# A nanobody against a phage holin

## The starting design

The starting nanobody sits against a mostly helical surface of a phage holin from Thermodesulfobacteriota. All structures and binding effects described here are computed, not measured.

Target sequence: MNALKLMLSSMWGFVKPFARQFLTKAGPVLAKAAMEAVTVTATMHGSASHEKRDKAYDLIIDDLKQQGVAMGTDVSTSMVNAAIEVAVQNLKDK

Starting nanobody: QVQLQESGGGLVQAGGSLRLSCAASGNISSSNLMGWYRQAPGKEREFVAAIFSSGRLVYADSVKGRFTISRDNAKNTVYLQMNSLKPEDTAVYYCASILDGYWGQGTQVTVSS

Modelled complex:
Amino acid sequence: MNALKLMLSSMWGFVKPFARQFLTKAGPVLAKAAMEAVTVTATMHGSASHEKRDKAYDLIIDDLKQQGVAMGTDVSTSMVNAAIEVAVQNLKDK
Amino acid sequence: QVQLQESGGGLVQAGGSLRLSCAASGNISSSNLMGWYRQAPGKEREFVAAIFSSGRLVYADSVKGRFTISRDNAKNTVYLQMNSLKPEDTAVYYCASILDGYWGQGTQVTVSS
């Protein structure tokens, strides 16, 4: 089973109202960045959960910038937060 | 199916260096999230380093500045260069394809004082 495909399908329920923004390459890039950042930060021992979330957010923003995805134009802060929540839920549902 | 095989572990004096290798077989993309974890006796497995699909590198605070993760896509291999080793770095080191949940069998690193 492809974890990225599962992440994208789970995100669709939350991002449907913003489908045009999600239909660019930005959707898959955001989904992969969130999945990776959340999964790695979840394995970091000794950090409080709010610190892990803040680290995941920063990693996602950096990844988006490196891959040419512009905040405000291609994705919104709300979409990034939704991607984090979906990634966290996917990690728990495993 | 993917198999991960670590190598390069051994005994080294404090202050020394080792380079671990993780050769991947099977259908691993050069954009897979790869990483290193370690487990000392009686302790939980802990995160050491990861290389994200974007090429971004992430390190545990305890190894920042001393360890470097890298990837050679042509060889389908991930490396962990470990410098300025300390006795606290003694552990079994595991390579992982993190999102897929594939793990190597581990390689022992022992740092003597």

Residues are numbered sequentially along each chain, not by an antibody scheme. The binder's L33 (CDR1), F47 (framework) and F52 (CDR2) gather around target V40, while its framework Y37 hydrogen-bonds to target T43. CDR2 also meets the target's acidic E36, D62 and D63, and CDR3 rests on target M35 and T39. Each mutant is built from and compared with the template, the best design so far.

## N to G at position 32

The binder's N32, in CDR1, has no lasting contact with the target. Glycine leaves predicted binding essentially unchanged and is not kept. It makes no steady contact either, so this side chain probably contributes little.

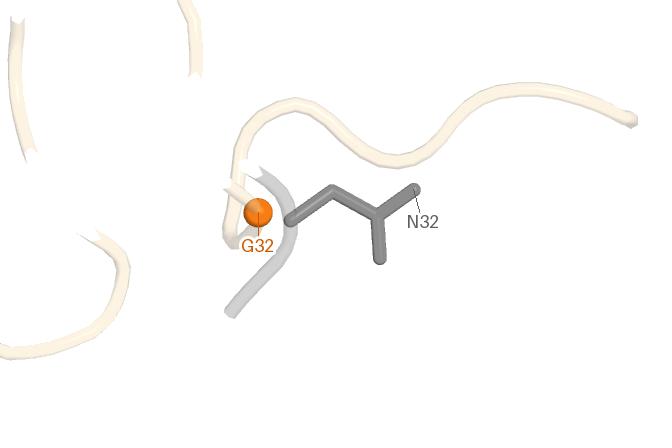
N to G at position 32, with the old side chain gray and the new orange; target residues, blue elsewhere, are too distant to appear. Throughout, dashed lines are the polar contacts of just the one model drawn; a bond that most other predictions lack is treated as absent in the text.

## S to L at position 31, F to L at 52, R to L at 56, V to D at 58

In CDR1, S31 grazes target K32 and E36. In CDR2, F52 lies against target E36, A37, V40 and L59, R56 forms a salt bridge with target D62, and V58 touches target L59. Together the edits are predicted to diminish binding greatly, and no reliable pose emerges. Losing a ring and putting a charge beside a leucine may both hurt, but their effects cannot be separated.

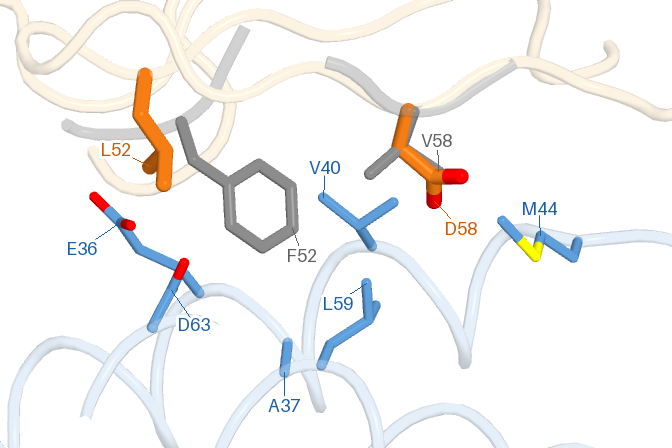
F to L at position 52 and V to D at 58, laid onto the template's pose near target E36, V40 and L59.

## F to W at position 52

The binder's F52 spans target E36, A37, V40 and L59. Tryptophan is predicted to destabilize the complex severely. Of these partners it keeps only E36, adding a hydrogen bond, while binder S53 and S54 lose theirs to target E36 and D63. The larger ring probably displaces the loop.

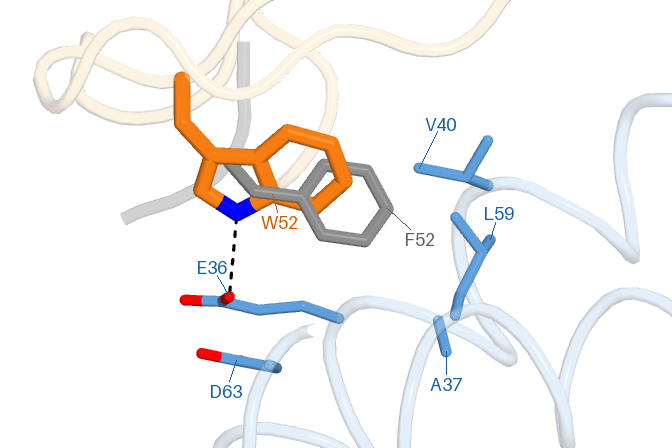
F to W at position 52, with target E36, A37, V40 and L59.

## L to F at position 33, S to R at 53 and 54, L to F at 99

Binder L33 touches target E36 and V40, the serines hydrogen-bond to target E36 and D63, and L99 in CDR3 covers target M35 and T39. Predicted binding diminishes sharply, with no dependable pose. Every edit adds bulk, so crowding may outweigh any attraction between the arginines and the acids.

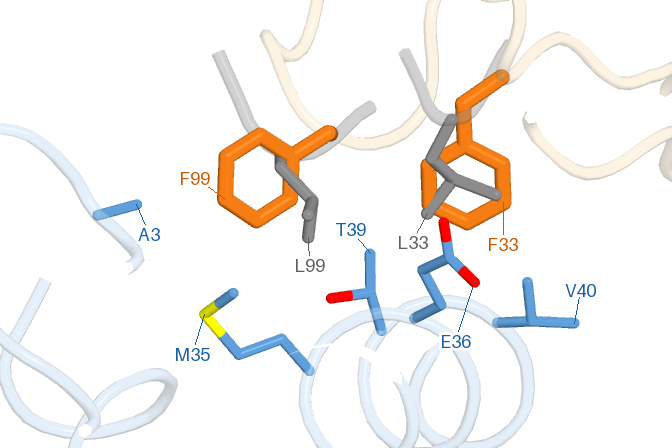
L to F at positions 33 and 99, with target M35, E36, T39 and V40.

## I to M at position 98

In CDR3, I98 only brushes target T39 and V40. With methionine, the predicted stability holds level and the template stays. The new side chain settles against both residues, and binder L33 reaches target T39, but these contacts bring no evident gain.

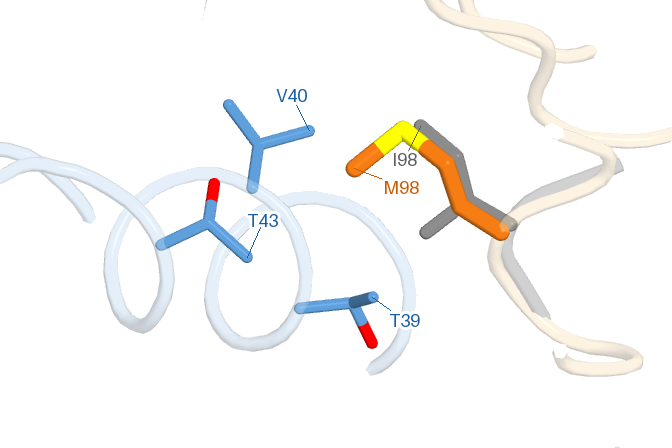
I to M at position 98, with target T39, V40 and T43.

## S to P at position 31

Binder S31 lies at the fringe, just reaching target K32 and E36. Proline makes little difference to predicted binding and is not adopted. It has no steady partner, suggesting that the serine's light contacts are dispensable.

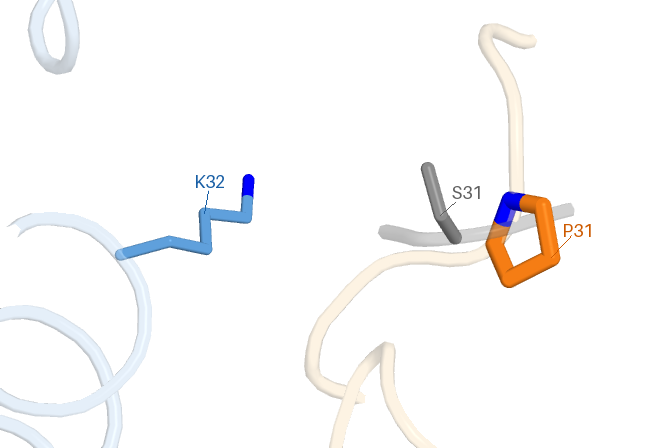
S to P at position 31, with target K32.

## S to T at position 54

In CDR2, S54 hydrogen-bonds to target D63. Threonine is predicted to boost binding, and this mutant becomes the template. T54 keeps that bond, leans on target D63 and Q67, and adds a backbone hydrogen bond with target Q66. Binder R56 also gains hydrogen bonds to target Q66 and the backbone of D62. The extra methyl plausibly improves the fit while preserving the hydroxyl.

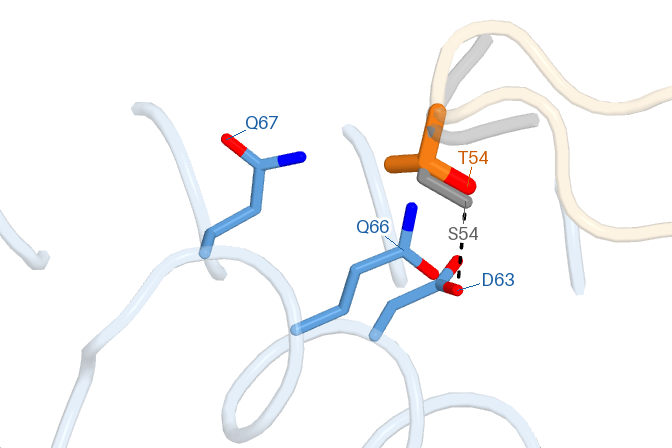
S to T at position 54, with target D63, Q66 and Q67.

## A to I at position 50, S to L at 53, T to R at 54, L to N at 99

In CDR2, A50 skims target V40, while S53 and T54 hydrogen-bond to target E36 and D63. Binder L99 covers target M35 and T39. The combination is predicted to destabilize the complex greatly and yields no trustworthy pose. Lost hydroxyls, added bulk and a polar residue at 99 could each contribute.

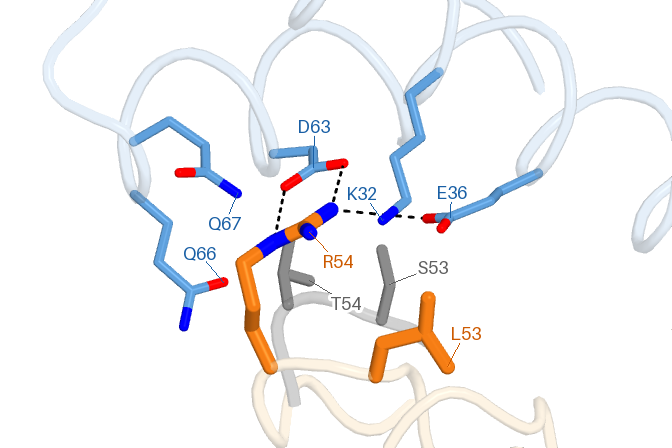
S to L at position 53 and T to R at 54, with target E36, D63 and Q66.

## L to Q at position 99

Binder L99 rests on target M35 and T39. Glutamine is predicted to diminish binding steeply. It retains T39 but loses M35, and binder T54 and R56 shed some contacts. A polar amide is probably a poor partner for methionine.

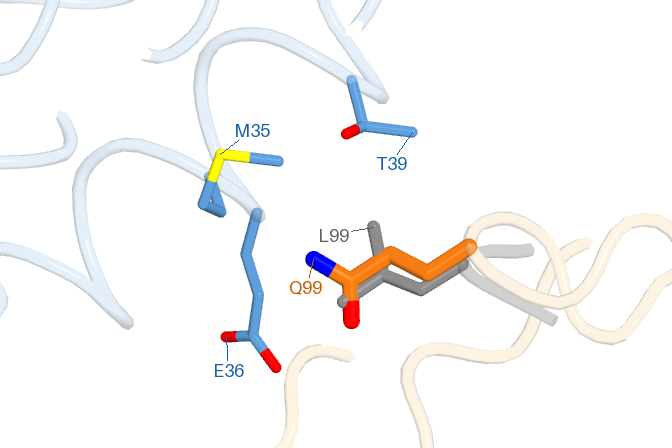
L to Q at position 99, with target M35, E36 and T39.

## L to F at position 99

Here an aromatic ring replaces the same leucine over target M35 and T39. The modelled complex is strongly destabilized. Phenylalanine keeps M35 but loses T39, and binder R56 loses hydrogen bonds to target D62 and Q66. Shape seems to matter here as well as hydrophobicity.

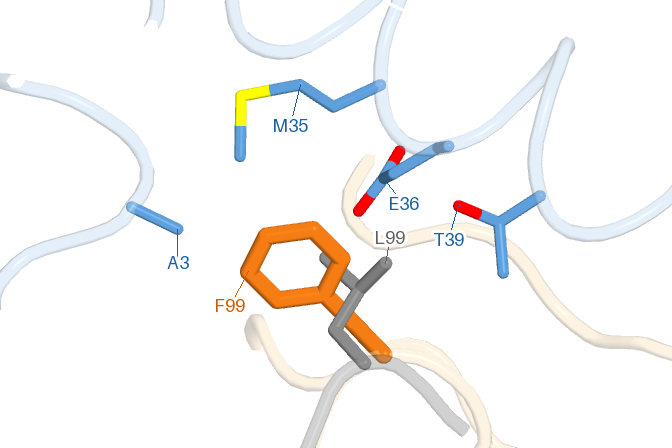
L to F at position 99, with target A3, M35 and T39.

## S to P at position 53, T to N at 54, R to I at 56, L to M at 99

Binder S53, T54 and R56 form a polar network with target E36, D62, D63 and Q66, while L99 meets target M35 and T39. This mutant is predicted to diminish binding. The nanobody adopts a different pose, with P53 on target L8 and S9, I56 on target W12, and M99 on target M11, F22 and A83. Disrupting the network may release the original site.

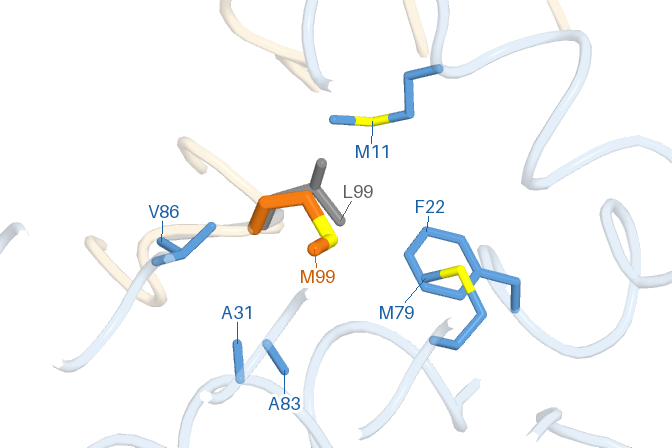
L to M at position 99, with the old binder laid onto the new pose near target M11, F22 and A83.

## F to Y at position 52

This edit adds a hydroxyl to the ring lying on target E36, A37, V40 and L59. Predicted binding is greatly diminished, and the pose becomes uncertain. Taken with tryptophan, this suggests a snug site with little room beyond phenylalanine.

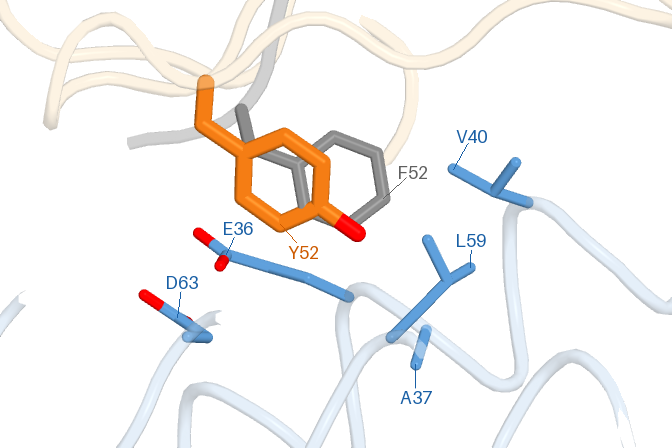
F to Y at position 52, with target E36, A37, V40 and L59.

## I to E at position 98

Binder I98 lightly contacts target T39 and V40. Glutamate is predicted to destabilize the complex. It lies against T39, and binder N32 gains a hydrogen bond to target K32, but binder R56 loses its bond to target Q66. Since methionine is tolerated, the likely cost is a charge beside a partly nonpolar surface.

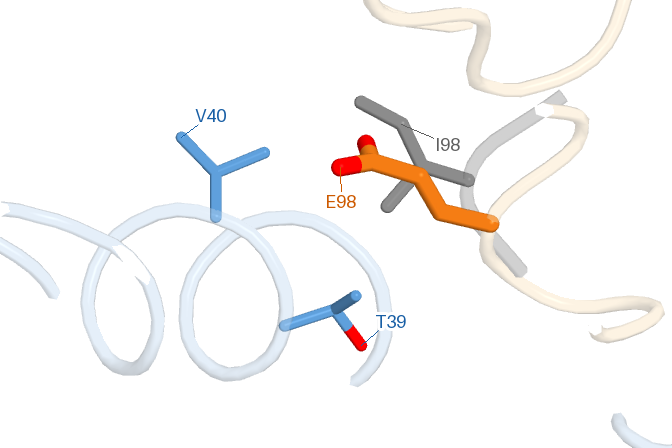
I to E at position 98, with target T39 and V40.

## R to L at position 56

The template's R56 forms salt bridges with target D62 and D63 and hydrogen-bonds to target Q66 and the D62 backbone. Leucine is predicted to stabilize the complex and is carried forward. It nestles against the same residues, while binder A50 closes onto target V40 and T54 loses its backbone bond with target Q66. Exposed salt bridges compete with water and restrain a flexible side chain, which may explain why compact nonpolar contact does better.

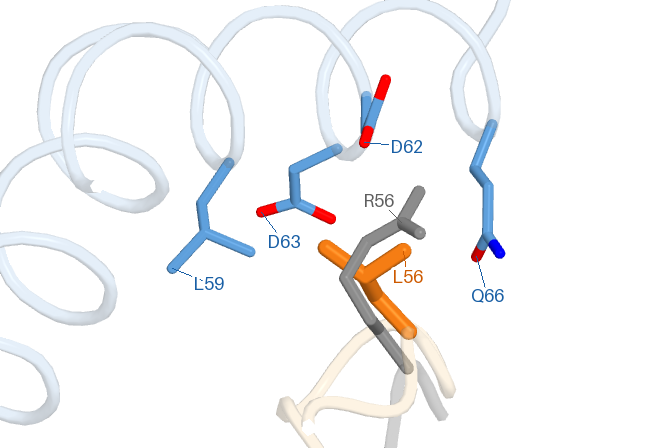
R to L at position 56, with target D62, D63 and Q66.

## S to L at position 31, T to S at 54, V to Y at 58, L to I at 99

In the template, S31 has no steady partner, T54 meets target D63 and Q67, V58 touches target L59, and L99 covers target M35, E36 and T39. The set is predicted to boost binding, giving a new template.

Binder Y58 now spreads across target V40, M44 and L59. I99 keeps the leucine's partners and adds a backbone hydrogen bond with target K94. S54 keeps the threonine's partners and restores the backbone bond with target Q66, while L31 stays free. Broader coverage is a plausible cause, but no single edit can take the credit, and serine need not be better than threonine on its own.

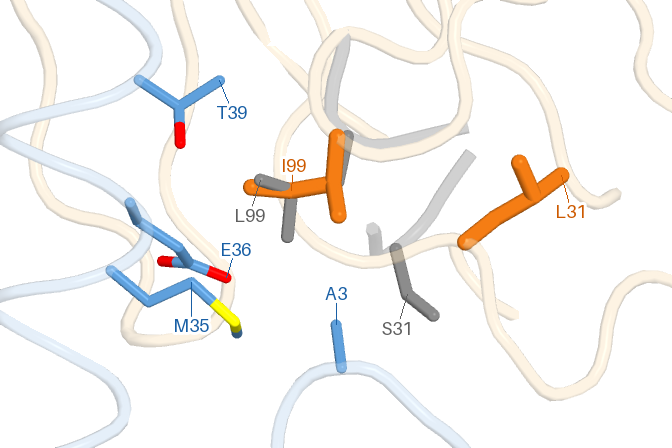
L to I at position 99 and S to L at 31, with target M35, E36 and T39.

## A to R at position 50

In this template, A50 again only skims target V40. Arginine is predicted to diminish binding drastically. It reaches V40, but binder F47 loses that contact and Y37 parts from target T43. The long side chain probably wedges the framework away.

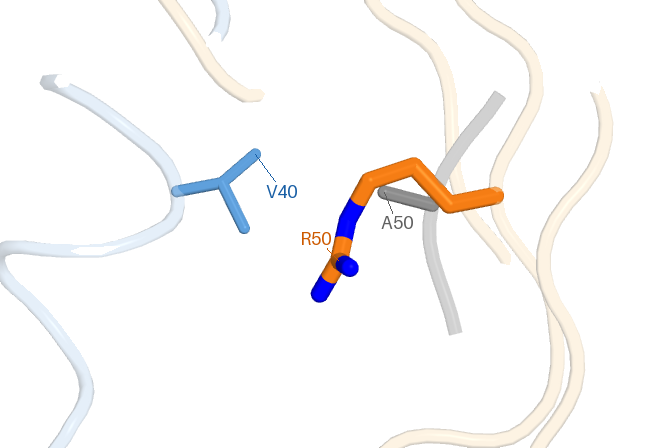
A to R at position 50, with target V40.

## Y to L at position 58

Binder Y58 covers target V40, M44 and L59. Predicted binding is about the same with leucine, so tyrosine stays. Leucine retains V40 and L59, suggesting that reaching M44 is optional.

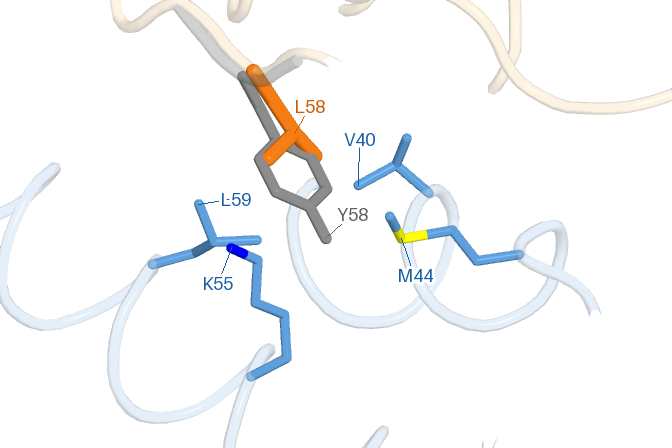
Y to L at position 58, with target V40, M44 and L59.

## The final design

The best design overall: QVQLQESGGGLVQAGGSLRLSCAASGNISSLNLMGWYRQAPGKEREFVAAIFSSGLLYYADSVKGRFTISRDNAKNTVYLQMNSLKPEDTAVYYCASIIDGYWGQGTQVTVSS

It carries S to L at position 31, R to L at 56, V to Y at 58 and L to I at 99, with position 54 back to serine. It is predicted to bind far better than the start, through a confidently modelled interface.

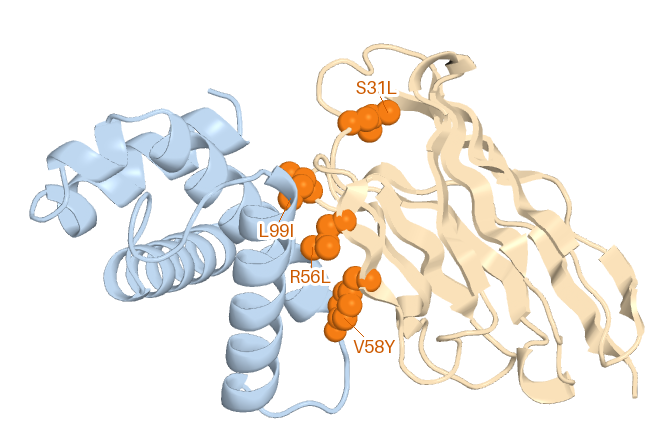
The final complex, with the target pale blue, the binder pale orange and side chains that differ from the start as orange spheres.

## What this target wants from a binder

The predictions favor a nonpolar cluster around target V40 and L59, built from binder L33, F47 and F52, with tyrosine or leucine at 58. Keeping position 50 small appears to let binder Y37 reach target T43. Along the acidic patch, they favor serine at 53 for target E36, serine or threonine at 54 for target D63, and leucine over arginine at 56. Position 99 suits a branched aliphatic side chain spanning target M35 and T39, while binder positions 31 and 32 seem permissive.

The edits to avoid, by these predictions, are larger rings at 52, arginine at 50, glutamate at 98, and glutamine or phenylalanine at 99. Close fit appears to count for more here than opposite charge.